Designing a nanobody against a Geobacter HIRAN domain protein

The site on this HIRAN domain protein from Geobacter poses a problem of mixed chemistry. Aromatic rings, methionine, leucine and proline share a surface of helix and loops with glutamine, serine and arginine. A binder has to cover the nonpolar groups while leaving the polar ones either a partner or access to water.

The target sequence is: MIGRRDFFKVLGLAALIPAAPLKPASAGRRIDLLEVHIAGFQYHEGMSAGVFSMLKRGGELCLRREPDNPYDPFAIAMETQAGNKLGYLPRRINGIPAAILDQGVTTRAEIVEIDALAPPWERVLVRVWQEV

The starting nanobody (VHH) is: QVQLVESGGGLVQPGGSLRLSCAASGSISSFNEFGWYRQAPGEQRESVASMLPEDLPVYADSVKGRFTISRDNAKNTVALQMNSLKPEDTAVYYCHALNYNSREPKEYWGQGTQVTVSS

Predicted starting complex, target first:
């Protein structure tokens, strides 16, 4: 019973929806895998005011495998579309997503929440999903 | 080793102002972030204002435009200027600092100072 339903008004656009998806119908085209805070955010480019100010709720992030990472062969970096590295998918849960990415499956991520008042390890919440 | 000590709390009328100060026993330049939290009676502790790297101030929505966080490196203090105070601002205010220069992040807390906004 969240306010999500109250914000998703379909105000007479049904007859003229040229390519805009109906909100509920678009949600069924992806499979959410996990929702996590970016690990190591304090050590990467999101700590600069310029990069941080460009982060937005709903903004898409790129997932990049780092199989040659000396500390974690399953490492998955999270980057902005501009190539700014923000941190990593948490090590505890990256095994399955790494395997999915290594198989070439389209896997995407978006910023769900930004809390500038939180410590860096709780500052940016990201949702990761597969496209069907 | 590092101690944070708040001062400047007290009783003030609605619409009044207070300036909180936080003195550190070590250099405040060694902290990556510092800020202020508050806890009202019956509420959870909440972040009020923080100074992020590159002196970027951020504020809770409830205090934006009324509160200003600042630092004074010469006095080795962090301050919170609180203007246009409301009864809802009544709380114990805590100084907070973070050091994450190593892989072991550390948090430091002061003991708190009471702010009471009442007629």
């Amino acid at each position: 019973m969240i306010g999500r339903r109250d914000f998703f008004k379909v105000l007479g656009l049904a007859a003229l929806i040229p390519a805009a998806p109906l909100k509920p119908a678009s949600a069924g085209r992806r499979i959410d895998l996990l929702e996590v805070h970016i690990a190591g955010f304090q050590y990467h480019e999101g700590m600069s005011a310029g990069v941080f100010s460009m982060l937005k709720r709903g903004g898409e992030l790129c997932l990049r495998r780092e199989p040659d990472n000396p500390y974690d062969p399953f490492a998955i970096a999270m980057e902005t579309q501009a190539g700014n590295k923000l941190g990593y998918l948490p090590r505890r849960i990256n095994g399955i997503p790494a395997a999915i990415l290594d198989q070439g499956v389209t896997t995407r991520a978006e910023i769900v929440e930004i809390d500038a008042l939180a410590p860096p390890w709780e500052r940016v919440l990201v949702r990761v999903w597969q496209e069907v | 080793q590092v101690q944070l000590v708040e001062s400047g709390g007290g009783l003030v009328q609605p619409g009044g102002s207070l300036r909180l100060s936080c003195a550190a026993s070590g250099s405040i330049s060694s902290f990556n972030e510092f800020g202020w939290y508050r806890q009202a009676p019956g509420e959870q502790r909440e972040s009020v204002a923080s100074m992020l790297p590159e002196d970027l101030p951020v504020y809770a929505d409830s205090v934006k435009g009324r509160f200003t966080i600042s630092r004074d490196n010469a006095k080795n203090t962090v301050a919170l200027q609180m203007n246009s105070l409301k009864p809802e601002d009544t709380a114990v205010y805590y100084c907070h600092a973070l050091n994450y220069n190593s892989r072991e992040p550390k948090e430091y807390w002061g003991q708190g100072t009471q702010v009471t906004v009442s007629s």

Every structure and every effect on binding described here is predicted by computation, not measured. Residues are numbered sequentially along each chain, without an antibody numbering scheme. Each design is made from the best one so far, called the reference, and compared with it. Substitutions always refer to the binder.

In the starting model, E33 in the binder's CDR1 forms a salt bridge with target R123, and framework residue S47 rests against target L117. In CDR2, P53 touches target M47, E54 hydrogen-bonds to the backbone of target A49, and V58 covers target A116 and L117. In CDR3, L98, Y100 and P105 gather around target W121, while the backbone of S102 hydrogen-bonds to target Y43.

Design 1 carries P57L in CDR2 and E104R in CDR3. Probably, the pair leaves the binder holding the target about as tightly as before. Position 57 makes no lasting contact as either proline or leucine. At position 104, glutamate has no steady partner and arginine only grazes target Y43, which may be why reversing the charge matters so little. Binder E107 gains contact with target W121, without evident benefit. The starting sequence remains the reference.

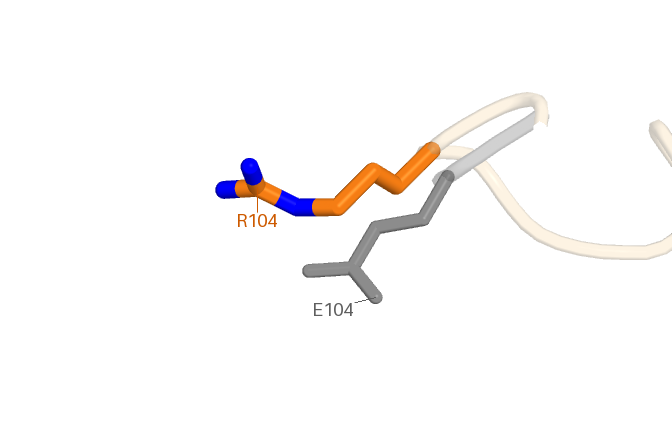
E104R is shown with the old side chain in gray and the new in orange; target residues, blue in these close-ups, are too distant to be drawn here. Only one of the repeated predictions is pictured each time, with dashes for its possible hydrogen bonds; only those that persist from model to model count as bonds in the text.

As for design 2, with L56Y in CDR2 and Y100L in CDR3, the binder ends up with better predicted binding. L56 only brushes target A49 and F52, whereas tyrosine packs against both, as suits a broad ring beside a methyl group and another aromatic. Position 100 gives up contact: tyrosine reaches target Q42, M47, P120 and W121, and leucine keeps only Q42. Elsewhere, binder L52 now meets target F52, binder E54 settles against target A49, and binder L98 shifts from target P119 to P120, which binder E33 releases. Closer packing by CDR2 is a plausible source of the gain, but the two substitutions cannot be separated. Both are carried forward in the new reference.

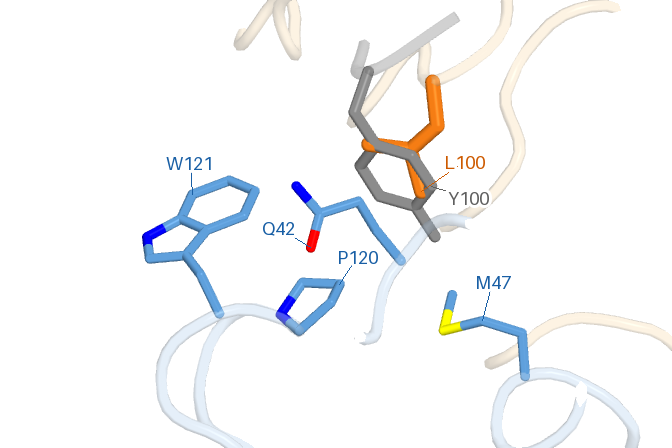
Y100L is shown with target Q42, M47, P120 and W121.

Design 3, the L52F and E54T variant in CDR2, is thought to leave the binder far less able to bind the target. In the reference, L52 lies against target F52, and E54 both touches target A49 and hydrogen-bonds to its backbone. The variant has no reliable placement on the target, so its contacts are unknown. A rigid ring may fit differently from leucine, and threonine may be too short to make the hydrogen bond. Neither substitution is kept.

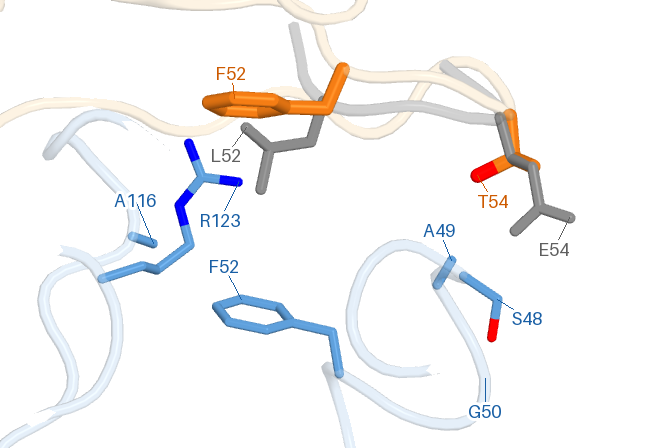
L52F and E54T are laid onto the reference pose beside target S48, A49, G50, F52, A116 and R123.

Design 4 combines L52F with L100E, and is predicted to leave the binder holding the target much less tightly. The original leucines contact target F52 and Q42, respectively, and no trustworthy complex emerges without them. Glutamate at position 100 would bring a charge near a largely nonpolar patch, where shedding water is costly. L52F is shared with design 3, which makes it suspect without isolating it. The reference stands.

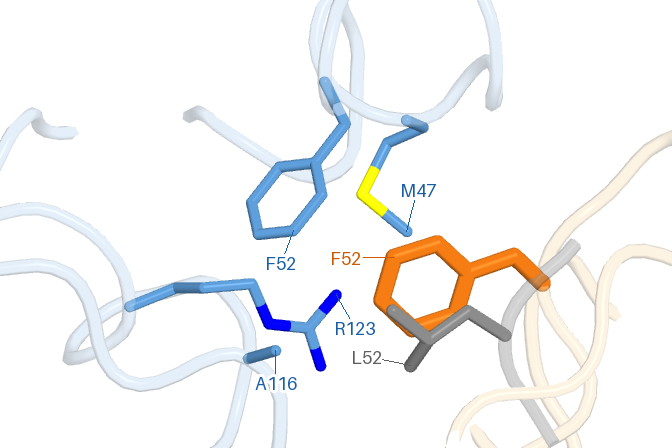
L52F is shown among target M47, F52, A116 and R123.

With L52W in CDR2 and L98I in CDR3, design 5 ends up binding worse in the model. Tryptophan keeps the contact with target F52 and extends to target A49, A116 and R123. Its neighbours lose ground, however: binder P53 leaves target M47, and binder E54 loses both its packing and its hydrogen bond at target A49. Isoleucine at position 98 retains target W121 but not P120. The large indole may win its own contacts by displacing the rest of CDR2, though L98I could also contribute to the decline. The reference is unchanged.

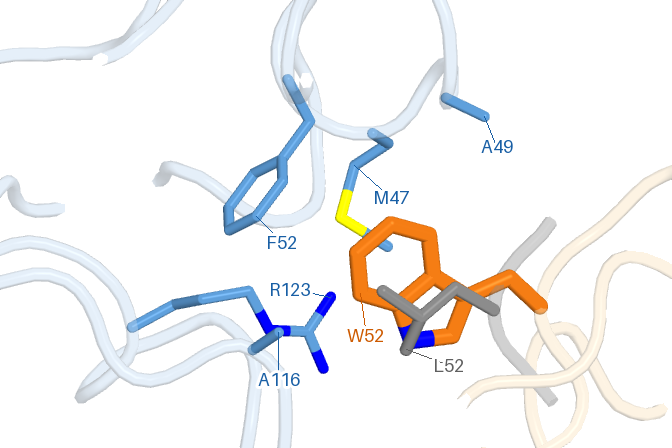
L52W is shown with target M47, A49, F52, A116 and R123.

Design 6, carrying V58I in CDR2 and P105D in CDR3, is expected to be far less able to bind the target. V58 normally sits against target A116 and L117, and P105 against target W121; the variant's position is too uncertain to assign contacts. Proline offers an aromatic ring a good nonpolar surface and also restrains its own loop, so a charged, more flexible aspartate could undo both roles. Isoleucine might also crowd the space that valine fills. Both substitutions are dropped.

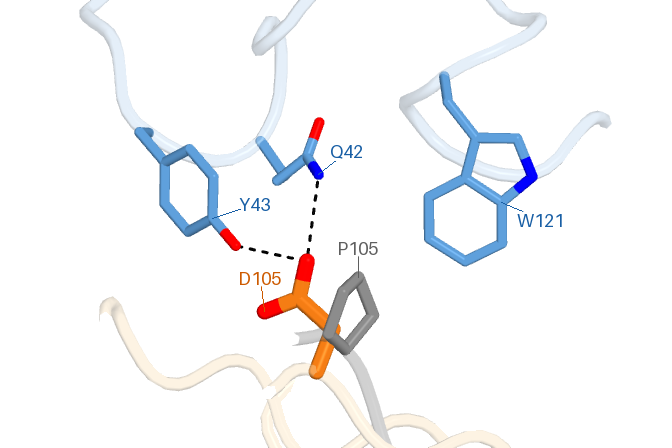
P105D is shown with target Q42, Y43 and W121.

Design 7 introduces S102Y and E107D in CDR3. Probably, these leave the binder gripping the target about as tightly as the reference does. The backbone hydrogen bond from position 102 to target Y43 gives way to a glancing touch. E107 lies against target W121, but the shorter aspartate makes no steady contact. Meanwhile, binder Y56 gains target S53. Either the lost contacts are worth little or the gain offsets them. The reference stays as it is.

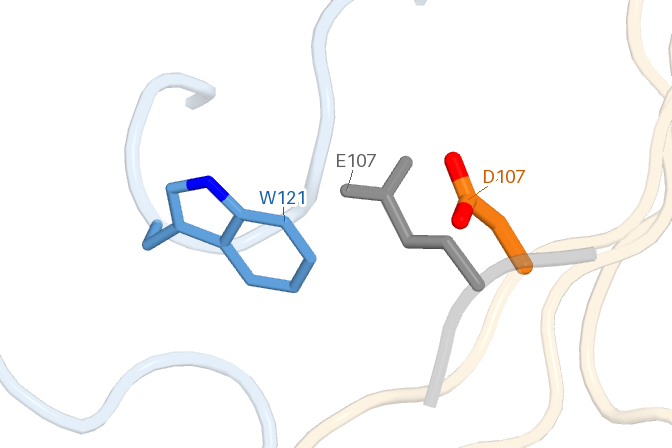
E107D is shown beside target W121.

As for L98G and S102L, both in CDR3, design 8 ends up with much worse predicted binding. In the reference, L98 covers target P120 and W121, and S102 bonds through its backbone to target Y43. No dependable bound arrangement is found for the variant. Glycine removes the nonpolar side chain and loosens the backbone, a plausible cause given that position 102 accepted a bulky tyrosine in design 7. An effect of S102L cannot be excluded, and neither change is retained.

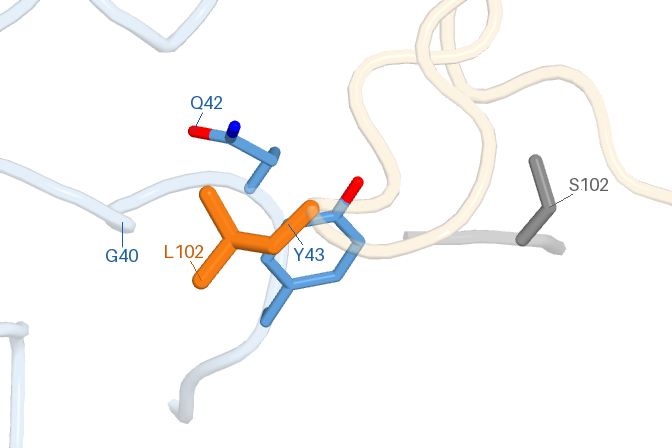
S102L is laid onto the reference pose near target G40, Q42 and Y43.

Design 9, the variant with P53R in CDR2 and E107Y in CDR3, is thought to be much less capable of binding the target. P53 ordinarily contacts target M47, and E107 contacts target W121, but the new side chains cannot be located with confidence. A long, charged arginine seems a poor replacement for a compact proline against methionine. Tyrosine could in principle pair with tryptophan, although its own effect is unknown here. The reference is kept.

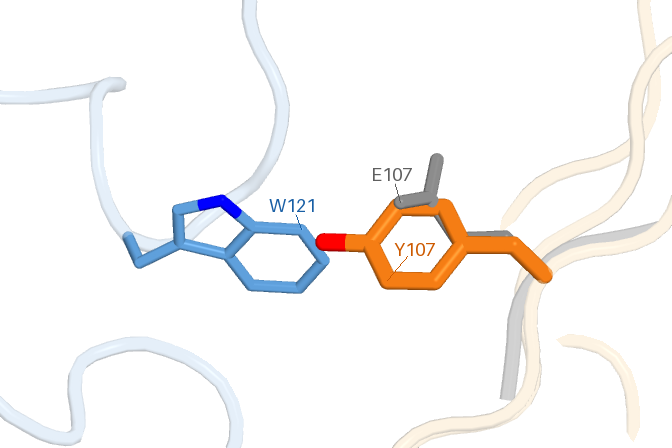
E107Y is laid onto the reference pose beside target W121.

Design 10 pairs S50E in CDR2 with L100F in CDR3, and the binder is predicted to hold the target less tightly. Glutamate packs against target L117, which serine scarcely reaches. Phenylalanine keeps target Q42 and adds M47 and P120. Binder E33 returns to target P120, and binder L98 moves from target P120 back to P119, much as in the starting model with Y100. An aromatic ring at position 100 may therefore compete with L98 for the target's proline, or the new charge at position 50 may sit badly against leucine. Added contact brings no advantage here, and the reference remains.

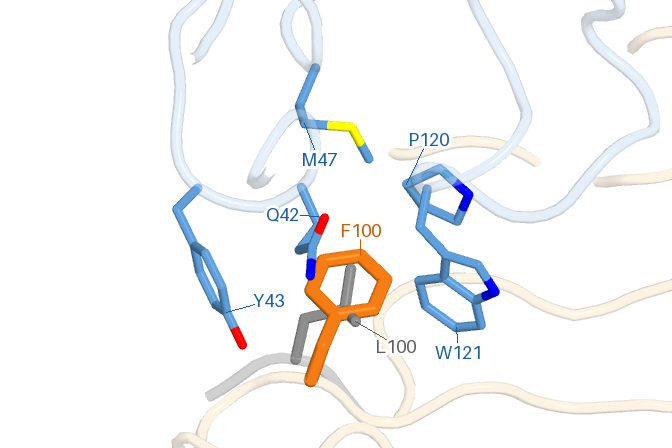
L100F is shown with target Q42, Y43, M47, P120 and W121.

With E33D in CDR1 and E104H in CDR3, design 11 ends up binding far worse in the prediction. Aspartate preserves the salt bridge to target R123 but loses the packing against target M47 that glutamate provides in the reference. Histidine loses a faint contact with target Y43. These modest changes do not readily explain so large a drop. Perhaps the shorter acid holds the salt bridge only at a cost to the surrounding fit. Neither substitution goes forward.

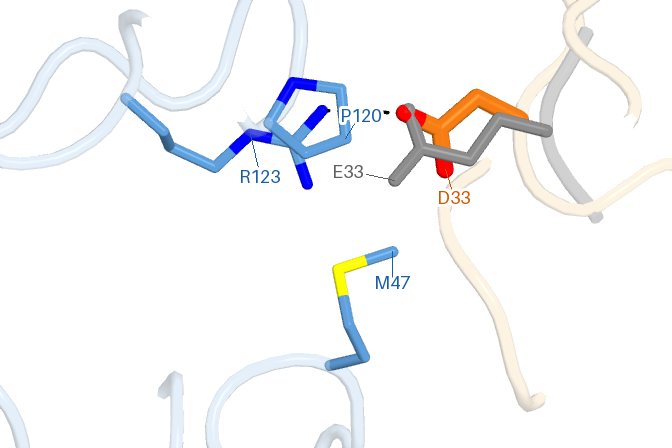
E33D is shown with target M47, P120 and R123.

Design 12, the L52I and L100H variant, is expected to leave the binder far less able to engage the target. It replaces the leucines that touch target F52 and Q42, and yields no credible complex. Isoleucine branches closer to the backbone than leucine, while histidine introduces a polar ring. Every replacement so far at binder position 52 has accompanied a decline, even this one of equal size, so shape may matter there, although each came with a second substitution. The reference holds.

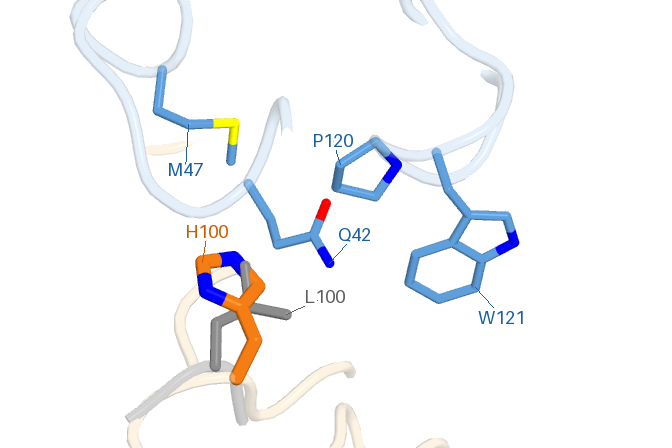
L100H is shown with target Q42, M47, P120 and W121.

Design 13 makes Y56A in CDR2 and P105F in CDR3. Probably, the binder is left holding the target much less tightly. The reference sets Y56 against target A49 and F52, and P105 against target W121, whereas the variant's docking is unresolved. Alanine cannot cover the surface that tyrosine does. Phenylalanine is nonpolar but, like aspartate in design 6, lacks proline's compact shape and backbone restraint. Either loss could be responsible, and both changes are set aside.

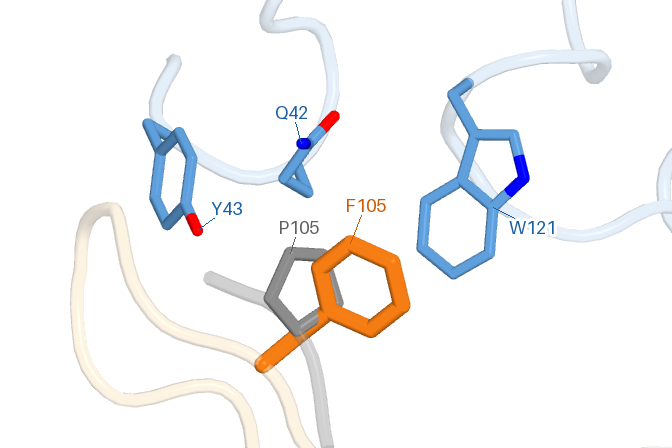
P105F is laid onto the reference pose near target Q42, Y43 and W121.

As for design 14, with S102A and E107G in CDR3, computed binding ends up far worse. The original residues contact target Y43 and W121, respectively, and the variant settles into no convincing pose. Design 7 weakened or lost those same contacts at no clear cost, so they alone do not explain the result. Glycine may instead make the base of CDR3 too flexible. The reference is retained.

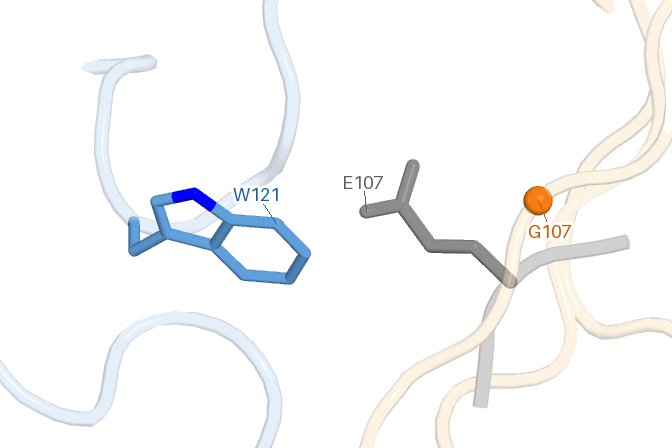
E107G is shown beside target W121.

Design 15, the N99S and K106E variant in CDR3, is thought to leave the binder better able to bind the target. Neither position has a steady target contact before or after, and the contact gained lies in another loop, between binder Y56 and target S53. That contact also appeared in design 7 without a net benefit, so it is an incomplete explanation. An indirect effect of loop shape or charge is possible, with no way to credit either substitution alone. Both are carried forward.

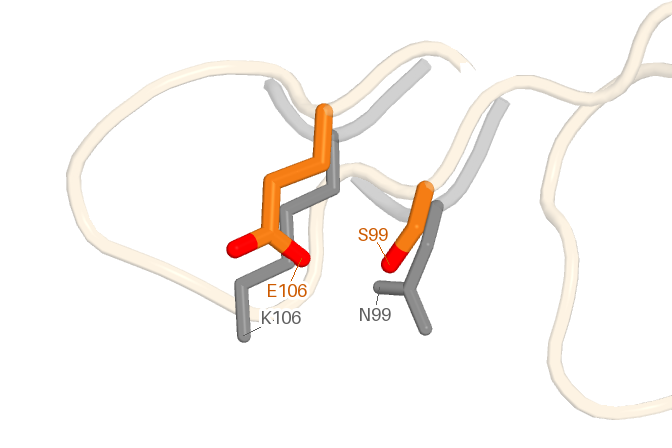
K106E and N99S are shown with the old binder laid onto the new pose, and no target residue is near enough to be drawn.

Design 15 is the best overall. It differs from the start by L56Y, N99S, Y100L and K106E, is predicted to bind better, and has a confidently modelled interface.

Its sequence is: QVQLVESGGGLVQPGGSLRLSCAASGSISSFNEFGWYRQAPGEQRESVASMLPEDYPVYADSVKGRFTISRDNAKNTVALQMNSLKPEDTAVYYCHALSLNSREPEEYWGQGTQVTVSS

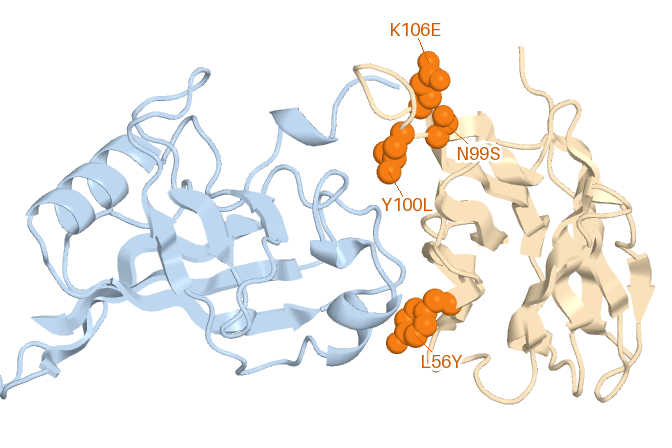
The whole final complex is shown with the target in pale blue, the binder in pale orange and the side chains that differ from the start as orange spheres.

For this target, the predictions favor closely fitted nonpolar side chains in CDR2 and CDR3. In CDR2, these are a tyrosine at position 56 across target A49, F52 and S53, a leucine at 52 against target F52, a proline at 53 on target M47, and a valine at 58 on target A116 and L117. In CDR3, L98 and P105 pack around target W121, joined by the side chain of E107, while a leucine at 100 meets target Q42 and leaves target P120 to L98. Polar anchors complete the fit: binder E33 pairs with target R123, binder E54 bonds to the backbone of target A49, and the CDR3 backbone, now at R103, bonds to target Y43. Serine at binder position 99 and glutamate at 106 are favored together despite making no steady contact.

Because the substitutions came in pairs, preferences at single positions remain inferences. Within that limit, the predictions favor keeping the binder's interface prolines, its leucine at 52 and the full length of its glutamates at 33 and 54. They argue against glycine at 98 or 107, against charged or polar replacements at 53, 100 or 105, and against larger rings that gain contacts at their neighbours' expense.